# Shaping a minibinder for an ArnR1-like winged helix protein

The target is an ArnR1-like winged helix-turn-helix domain-containing protein from Methanobrevibacter. Its site is a mostly helical surface that mixes charged, polar and nonpolar side chains.

Target sequence: MSKDNDELLKLTSYVQISKYREKTLKSIGDEVKIPTNIAKDSGIRTNHISKVLSELKNKEIVECINEEARKGRLYRLTDTGKEVLETIKDKEE

Starting minibinder, 90 residues: EEEEEEDRRIRKKIRIFKIRIEIFREQRKEGGEEDEEDIVRYIKILLKQLKRIKKESNDEEVRAAVRLFKKAAKDVLNKKDFKKFIREIE

Modelled complex:
């Protein structure tokens, strides 16, 4: 495996180990969502979603596209996050 | 040739599985905050992947992957759960 493939596997494992991280990732998918909608779609309480989004953002798996906003911050998967999601879906099938 | 391509595909699956096991063990040594339920859930995911691999091949590489899985599972599971999961691959 190349270095890039090893890093992708590390990030994928980081997500899959935590059900909250995995559910959050899947709930965002290809969309752009505020934390309240991510919580609603995933079935996870909003305070947990805030922690999970911070964790995923620190790993560059998600990004906030309007960091300057004080309310209604919008999150989406980065290119890396999309690769992680595809890897998880491939292994489940 | 189709048989050679099928063999390469199986070997790739085994290699990826071994890497996932090693990454899991490394993350556990770093003191992850995941609870026991998450750990058991993830071990079940790895077991399911290993069982699919065993259906396709049972050579020495698969047996080595089984040994790696047993070692990773033993490090994180209680004795009851460990014995249960090991029965599923024996």
């Amino acid at each position: 495996m190349s270095k890039d493939n090893d890093e992708l596997l590390k990030l994928t494992s980081y997500v899959q180990i935590s059900k909250y991280r995995e559910k959050t990732l899947k709930s965002i998918g290809d969309e752009v969502k505020i934390p309240t909608n991510i919580a609603k779609d995933s079935g996870i309480r909003t305070n947990h979603i805030s922690k999970v989004l911070s964790e995923l953002k620190n790993k560059e798996i998600v990004e906030c596209i309007n960091e300057e906003a004080r309310k209604g911050r919008l999150y989406r998967l980065t290119d890396t996050g999309k690769e992680v999601l595809e890897t998880i879906k491939d292994k489940e099938e | 040739e189709e048989e050679e391509e099928e063999d390469r595909r199986i070997r790739k699956k085994i290699r990826i599985f071994k890497i996932r096991i090693e990454i899991f063990r490394e993350q556990r040594k770093e003191g992850g905050e995941e609870d026991e339920e998450d750990i058991v859930r993830y071990i079940k995911i790895l077991l399911k992947q290993l069982k699919r691999i065993k259906k396709e091949s049972n050579d020495e590489e698969v047996r080595a992957a089984v040994r790696l899985f047993k070692k990773a599972a033993k490090d994180v599971l209680n004795k009851k759960d460990f014995k249960k999961f090991i029965r599923e691959i024996e």

Every structure and binding effect here is a prediction model's plausible guess, not a measurement. Each variant is built on the best design so far, the template, and compared with it. Swaps are always in the binder, which starts without a reliable placement on the target.

## Phe24→His/Gln27→Phe

Can you tell me whether Phe24→His/Gln27→Phe affects binding? It seems to: predicted binding weakens. Both swaps lie in helix 1, but neither design docks convincingly, so contacts cannot explain the decline. The template stays.

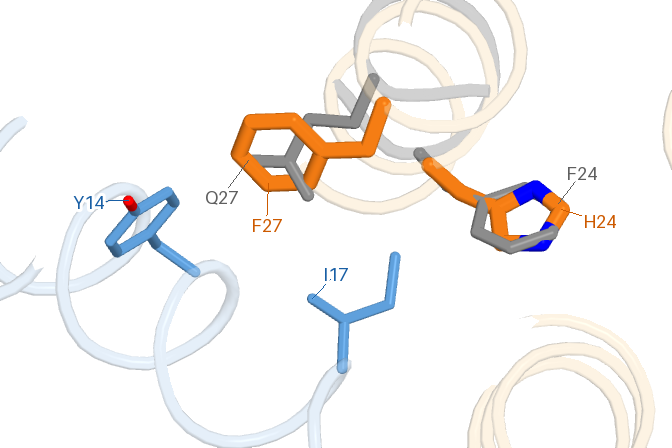
Phe24→His/Gln27→Phe near target Tyr14 and Ile17, with the old binder laid onto the new pose, old side chains gray, new ones orange and target residues blue. Here and below, any dashes link polar atoms that lie close in one sampled model; the text follows the consensus of the predictions, so the two can differ.

## Arg15→Trp/Arg20→Trp/Gln27→His

What is the expected outcome of Arg15→Trp/Arg20→Trp/Gln27→His? Probably unchanged binding. Helix 1 trades positive charges and an amide for aromatic rings, and its placement remains uncertain. The swaps are not kept.

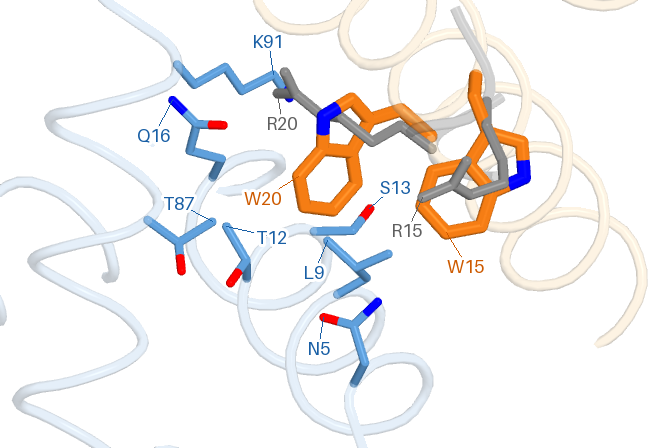
Arg15→Trp/Arg20→Trp near target Leu9, Ser13, Gln16 and Lys91.

## Arg15→Leu/Arg41→Met

Does Arg15→Leu/Arg41→Met do anything to binding at all? Yes, it is predicted to weaken it. Arginines in helices 1 and 2 become nonpolar, with no dependable complex to show why that hurts. We keep the starting design.

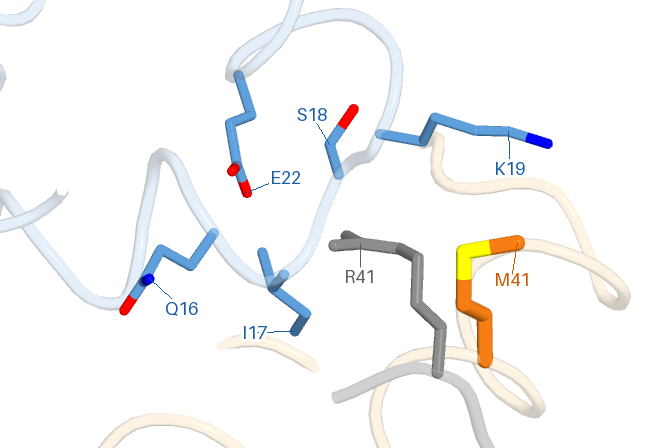
Arg41→Met near target Gln16, Ile17, Lys19 and Glu22.

## Ile19→Tyr

Which direction does binding move with Ile19→Tyr? Upward, in the prediction. The binder now takes a definite position, with this helix 1 tyrosine against target Asp6 and Leu9. The larger side chain may supply useful contact surface in this setting. This variant becomes the template.

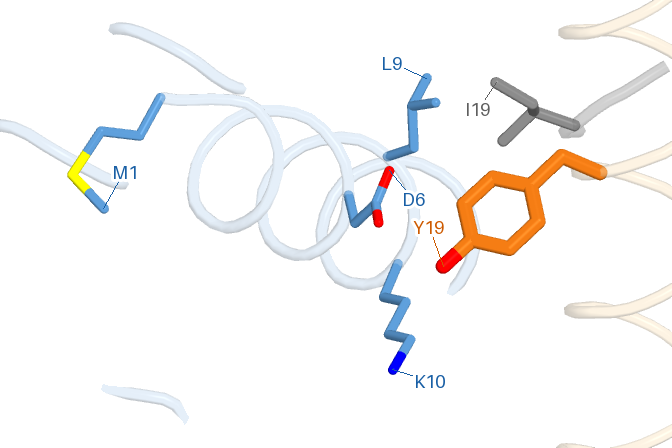
Ile19→Tyr beside target Asp6, Leu9 and Lys10.

## Arg20→Lys/Glu34→Phe

Does Arg20→Lys/Glu34→Phe affect how the binder holds the target? It seems to: modelled binding improves. In helix 1, Lys20 gives up the arginine's hydrogen bond to target Gln16 and remains near the like charge of target Lys91. In the loop, Glu34 touches target Ile17 and forms a salt bridge with Arg21, whereas Phe34 rests on target Ser18.

Elsewhere, binder Arg15 gains a salt bridge to target Asp6, Tyr19 reaches target Lys10, and Ile23 shifts from target Leu9 to Ser13. A like-charge approach between binder Glu33 and target Glu55 also disappears. This resettling may outweigh the lost bonds, though neither swap can take sole credit. Both carry forward.

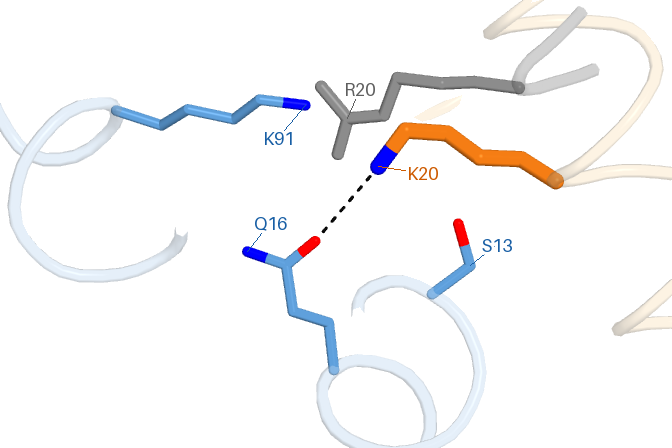
Arg20→Lys beside target Ser13, Gln16 and Lys91.

## Tyr42→Thr

What should we expect from Tyr42→Thr? Probably much diminished binding. In helix 2, the template's Tyr42 lies against target Ile17; with threonine, the binder has no clear docking position. The short side chain may be unable to cover that nonpolar surface. Tyrosine stays.

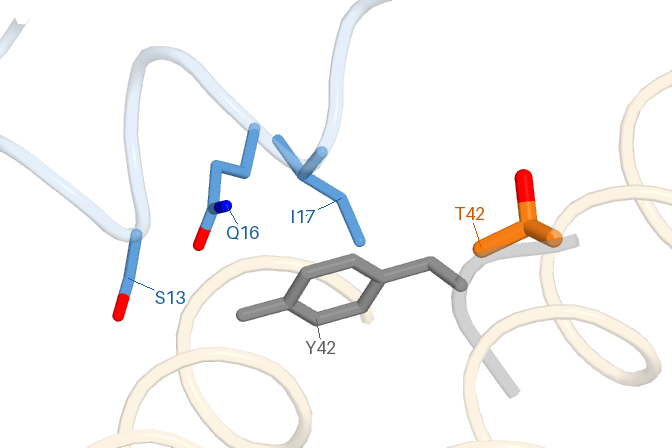
Tyr42→Thr near target Ser13, Gln16 and Ile17.

## Tyr19→Lys/Glu37→Asp/Asp38→Glu

Does Tyr19→Lys/Glu37→Asp/Asp38→Glu do anything to binding? Yes, it greatly weakens predicted binding, and the placement becomes uncertain. In the template, Tyr19 hydrogen-bonds to target Asp6 and touches Lys10. Binder Glu37 only grazes target Lys19, but Asp38 engages both that lysine's charge and its backbone. A longer acid could spoil this fit, or the new lysine could repel target Lys10. We keep none of the swaps.

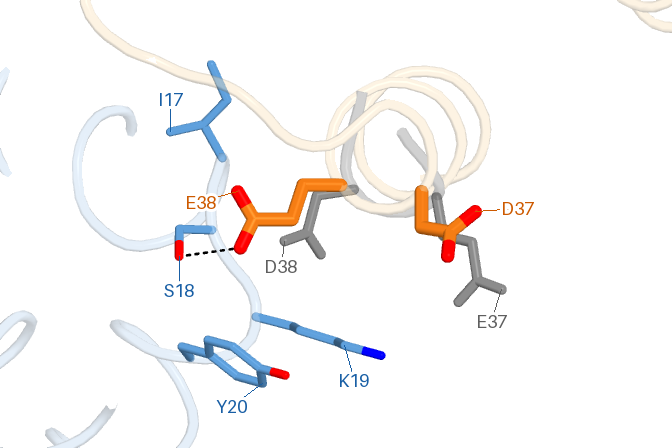
Glu37→Asp/Asp38→Glu near target Ile17, Ser18, Lys19 and Tyr20.

## Phe34→Met/Ile39→Asp

Which way does binding move with Phe34→Met/Ile39→Asp? Sharply downward, by computation, leaving no trustworthy complex. The template's Phe34 meets target Ser18, while Ile39 in helix 2 brushes target Ile17. Losing the ring or placing a charge beside a nonpolar residue could each be costly. The template stands.

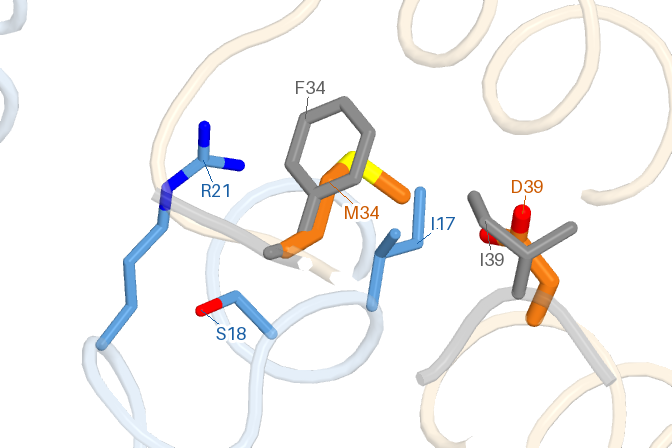
Phe34→Met/Ile39→Asp near target Ile17, Ser18 and Arg21.

## Lys20→Gln/Glu33→Ala

Can you tell whether Lys20→Gln/Glu33→Ala affects binding? It seems to: predicted binding weakens greatly, and the binder loses its defined position. Glutamine removes a positive charge near target Lys91, which sounds harmless. Alanine, however, strips down a well-connected loop residue.

Binder Glu33 forms a salt bridge with target Lys51, hydrogen-bonds to His48, touches Val52, and makes backbone hydrogen bonds with Ser18 and Glu55. Its loss is the likelier cause, although the pair does not isolate it. Both swaps are dropped.

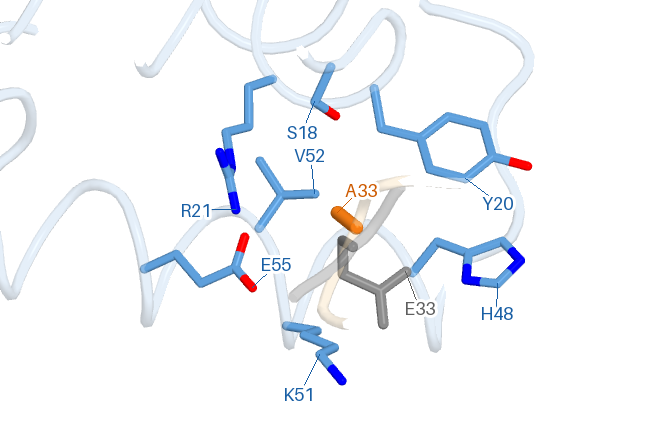
Glu33→Ala near target Ser18, His48, Lys51, Val52 and Glu55.

## Tyr42→Phe

What is the expected outcome of Tyr42→Phe? Probably about the same binding. Phenylalanine keeps the contact with target Ile17, and binder Lys20 gains a hydrogen bond to target Ser13. Set beside threonine, this suggests that the ring matters and the hydroxyl is dispensable. Without a clear gain, the template keeps tyrosine.

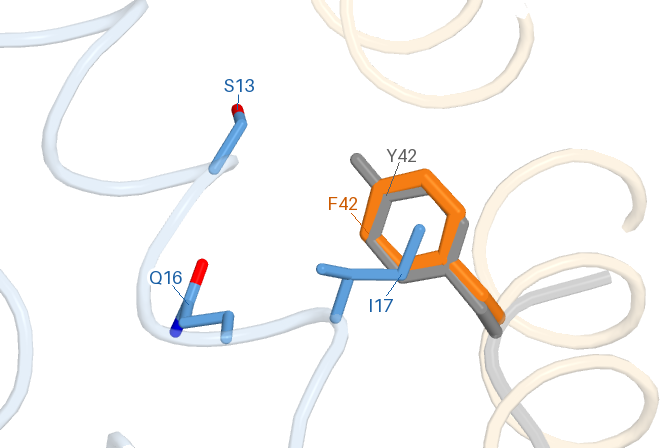
Tyr42→Phe beside target Ser13, Gln16 and Ile17.

## Glu33→Arg/Asp38→Asn

Does Glu33→Arg/Asp38→Asn change binding at all? Yes, it is predicted to weaken it severely, with no settled docking. The template's acids pair with target Lys51 and Lys19, respectively. Reversing one charge and neutralizing the other plausibly undoes that attraction, though we cannot apportion the damage. The acids stay.

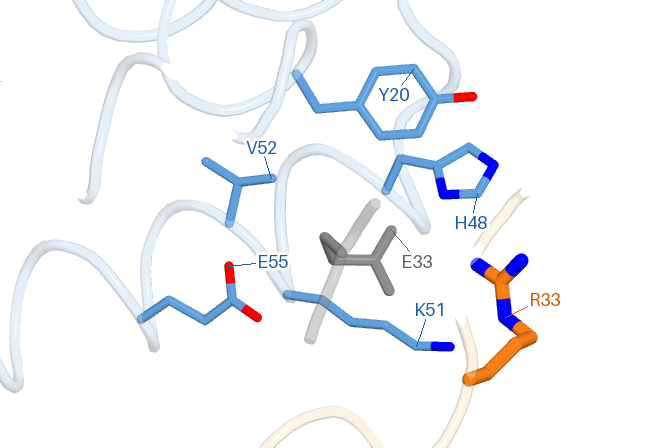
Glu33→Arg near target His48, Lys51 and Glu55, with the variant laid onto the template's pose.

## Tyr42→Gln

Where does binding go with Tyr42→Gln? Far downward, in the model, and the interface is no longer well defined. Glutamine is longer than threonine, yet apparently its polar amide cannot replace a broad ring against target Ile17 either. The template is unchanged.

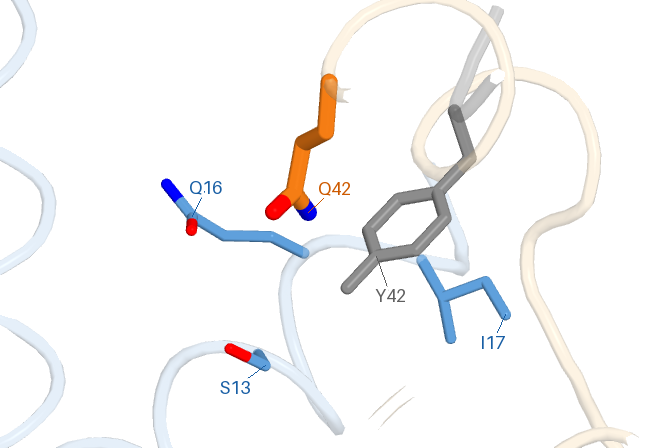
Tyr42→Gln near target Ser13, Gln16 and Ile17, with the variant laid onto the template's pose.

## Tyr19→Met/Glu33→Asp

Would you say Tyr19→Met/Glu33→Asp affects binding? It seems to: computed binding falls steeply, and no reliable arrangement emerges. Methionine lacks the tyrosine's ring and hydroxyl for meeting target Asp6 and Lys10. Aspartate keeps the loop's charge but may be too short to reach target His48 and Lys51. Either could be responsible, and neither is kept.

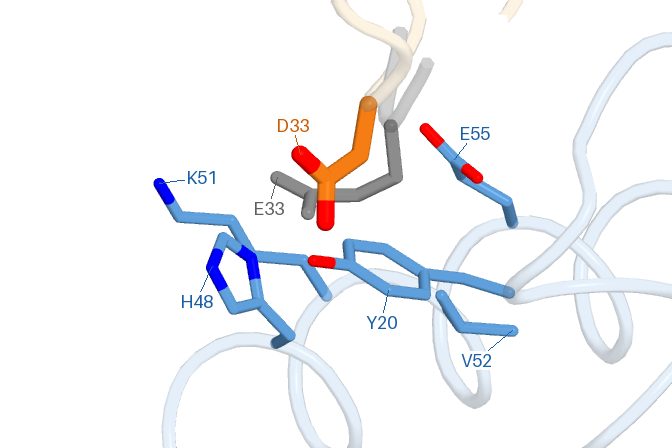
Glu33→Asp near target His48, Lys51, Val52 and Glu55.

## Tyr19→Gln/Asp38→Val/Arg41→Thr

What is the expected result of Tyr19→Gln/Asp38→Val/Arg41→Thr? Probably greatly diminished binding, with the placement in doubt. The variant removes the ring beside target Asp6, the acid paired with target Lys19, and the arginine that hydrogen-bonds to the target backbone at Gln16 and Ile17. Valine and threonine seem poorly equipped to replace those polar links from helix 2, but the causes are entangled. The template stays.

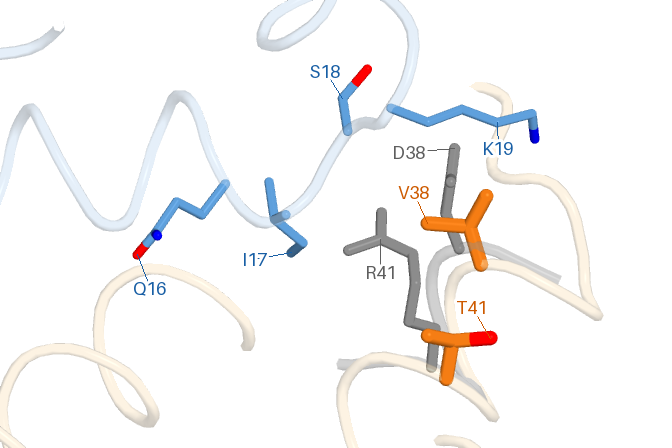
Asp38→Val/Arg41→Thr near target Gln16 through Lys19, with the variant laid onto the template's pose.

## Arg15→Thr/Phe24→Trp/Glu37→Lys

Does Arg15→Thr/Phe24→Trp/Glu37→Lys do anything to binding? Yes, it weakens modelled binding sharply and leaves the docking unresolved. Threonine cannot keep the arginine's salt bridge to target Asp6. Binder Phe24 and Glu37 only skim target Ile17 and Lys19, respectively, but tryptophan might crowd the former and lysine repel the latter. All three swaps are discarded.

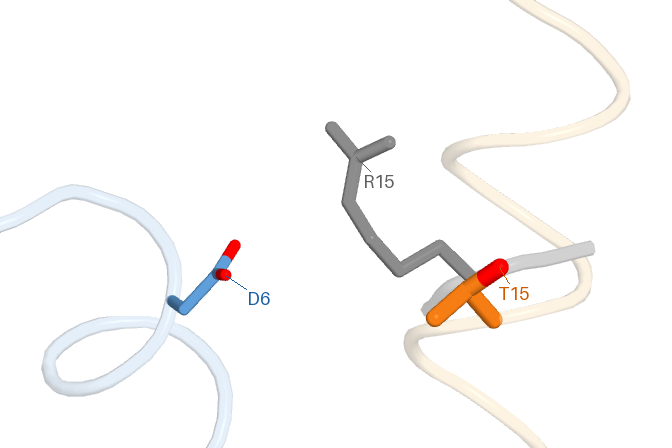
Arg15→Thr near target Asp6, with the variant laid onto the template's pose.

## Tyr19→Val

Which direction does binding move with Tyr19→Val? Upward, by prediction. Valine gives up the hydrogen bond to target Asp6 and nestles against Leu9 and Lys10, while binder Phe34 gains contact with target Ile17.

A compact nonpolar group may suit the leucine and the lysine's hydrocarbon stem. Yet the similar isoleucine fares worse than tyrosine in the starting background, so the preference may depend on exact size or on the swaps adopted since. This variant becomes the template.

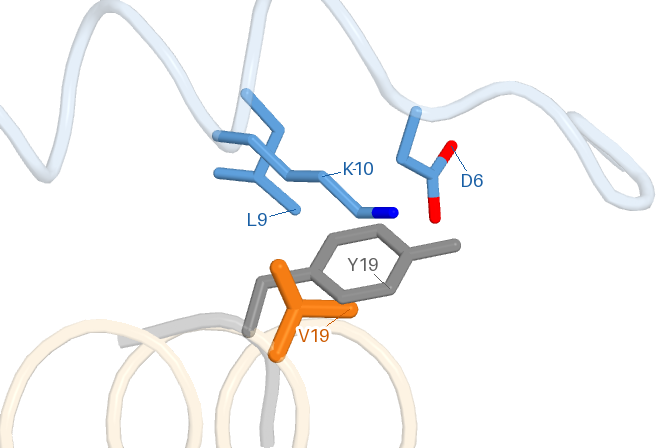
Tyr19→Val beside target Asp6, Leu9 and Lys10.

## Arg15→Asn/Tyr42→Phe/Gln49→Ile

Can you tell me whether Arg15→Asn/Tyr42→Phe/Gln49→Ile affects binding? It seems to: predicted binding improves. In this template Arg15 merely grazes target Ser2 and Asp6, whereas Asn15 hydrogen-bonds to that aspartate. Binder Phe42 covers target Gln16 and Ile17 as tyrosine does, and position 49 in helix 2 makes no lasting target contact before or after.

Binder Lys20 also gains hydrogen bonds to target Ser13 and Gln16, while Phe34 leaves target Ile17. The added polar contacts may explain the gain, but no single swap can claim it. All three carry forward.

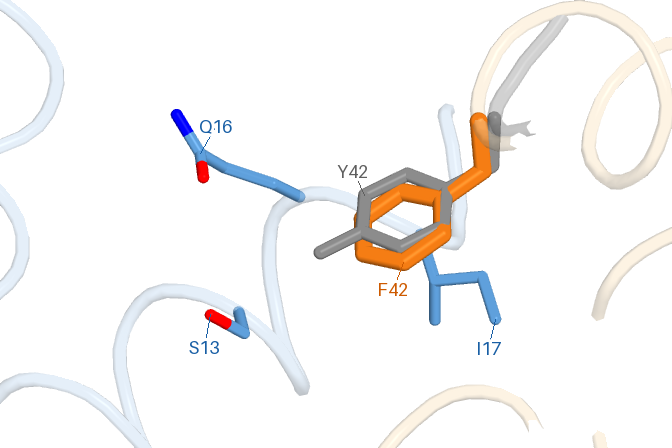
Tyr42→Phe beside target Ser13, Gln16 and Ile17.

## Glu33→Lys/Arg87→Lys

What is the expected outcome of Glu33→Lys/Arg87→Lys? Probably much diminished binding. The binder still docks, but Lys33 holds none of the glutamate's contacts around target His48 and Lys51. Binder Asn15 also loses its bond to target Asp6, and gains such as a salt bridge from Glu37 to target Lys19 do not compensate.

Position 87, in helix 4, has no consistent target contact in either form, so the charge reversal in the loop is the likelier cause. The template stays.

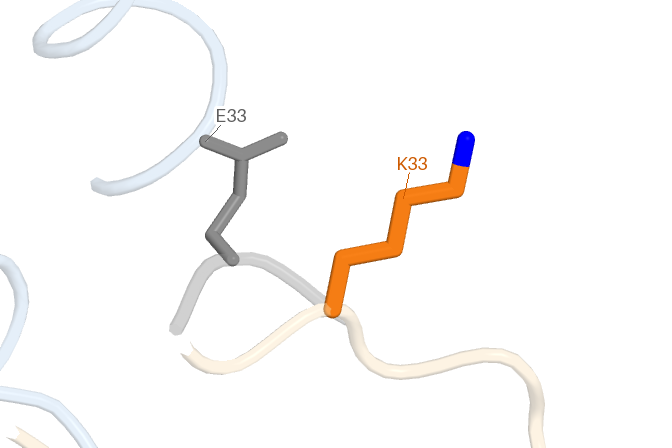
Glu33→Lys, with the old binder laid onto the new pose and no target residue close enough to draw.

## What this target wants

The best design overall carries Arg15→Asn/Ile19→Val/Arg20→Lys/Glu34→Phe/Tyr42→Phe/Gln49→Ile. It is predicted to bind far better than the start, through a confidently modelled interface.

Final sequence: EEEEEEDRRIRKKINIFKVKIEIFREQRKEGGEFDEEDIVRFIKILLKILKRIKKESNDEEVRAAVRLFKKAAKDVLNKKDFKKFIREIE

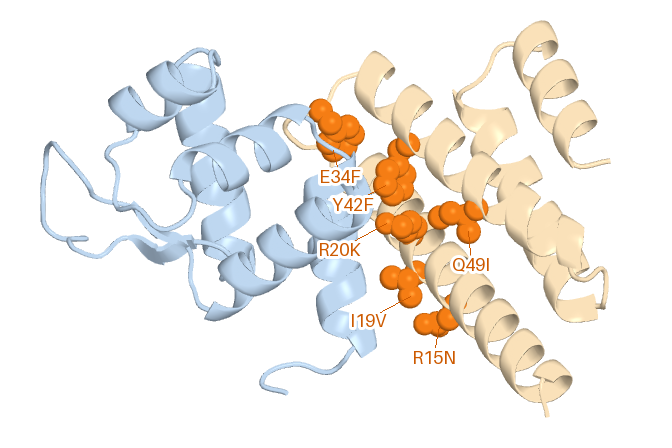
The final complex, with the target pale blue, the binder pale orange and side chains that differ from the start as orange spheres.

The predictions favor acids facing the target's lysines: binder Glu33 at target Lys51 and His48, and binder Asp38, joined by Asp35, at target Lys19. Every variant replacing Glu33 or Asp38 fares far worse, even with charge conserved, although each carries other swaps too. Nearby, binder Phe34 rests on target Ser18, and Arg41 bonds to the target backbone. The most cleanly isolated preference is for an aromatic ring, tyrosine or phenylalanine, at binder position 42 against target Ile17.

Along helix 1, the favored design sets nonpolar Ile16, Val19 and Ile23 against the target's Leu9, Lys10 and Ser13. Hydrogen bonds surround them, from Asn15 to target Asp6, from Lys20 to target Ser13 and Gln16, and from Gln27 to target Arg21.

The predictions argue against replacing the ring at binder position 42 with a smaller polar group. Less directly, they discourage resizing, neutralizing or reversing the acids at positions 33 and 38.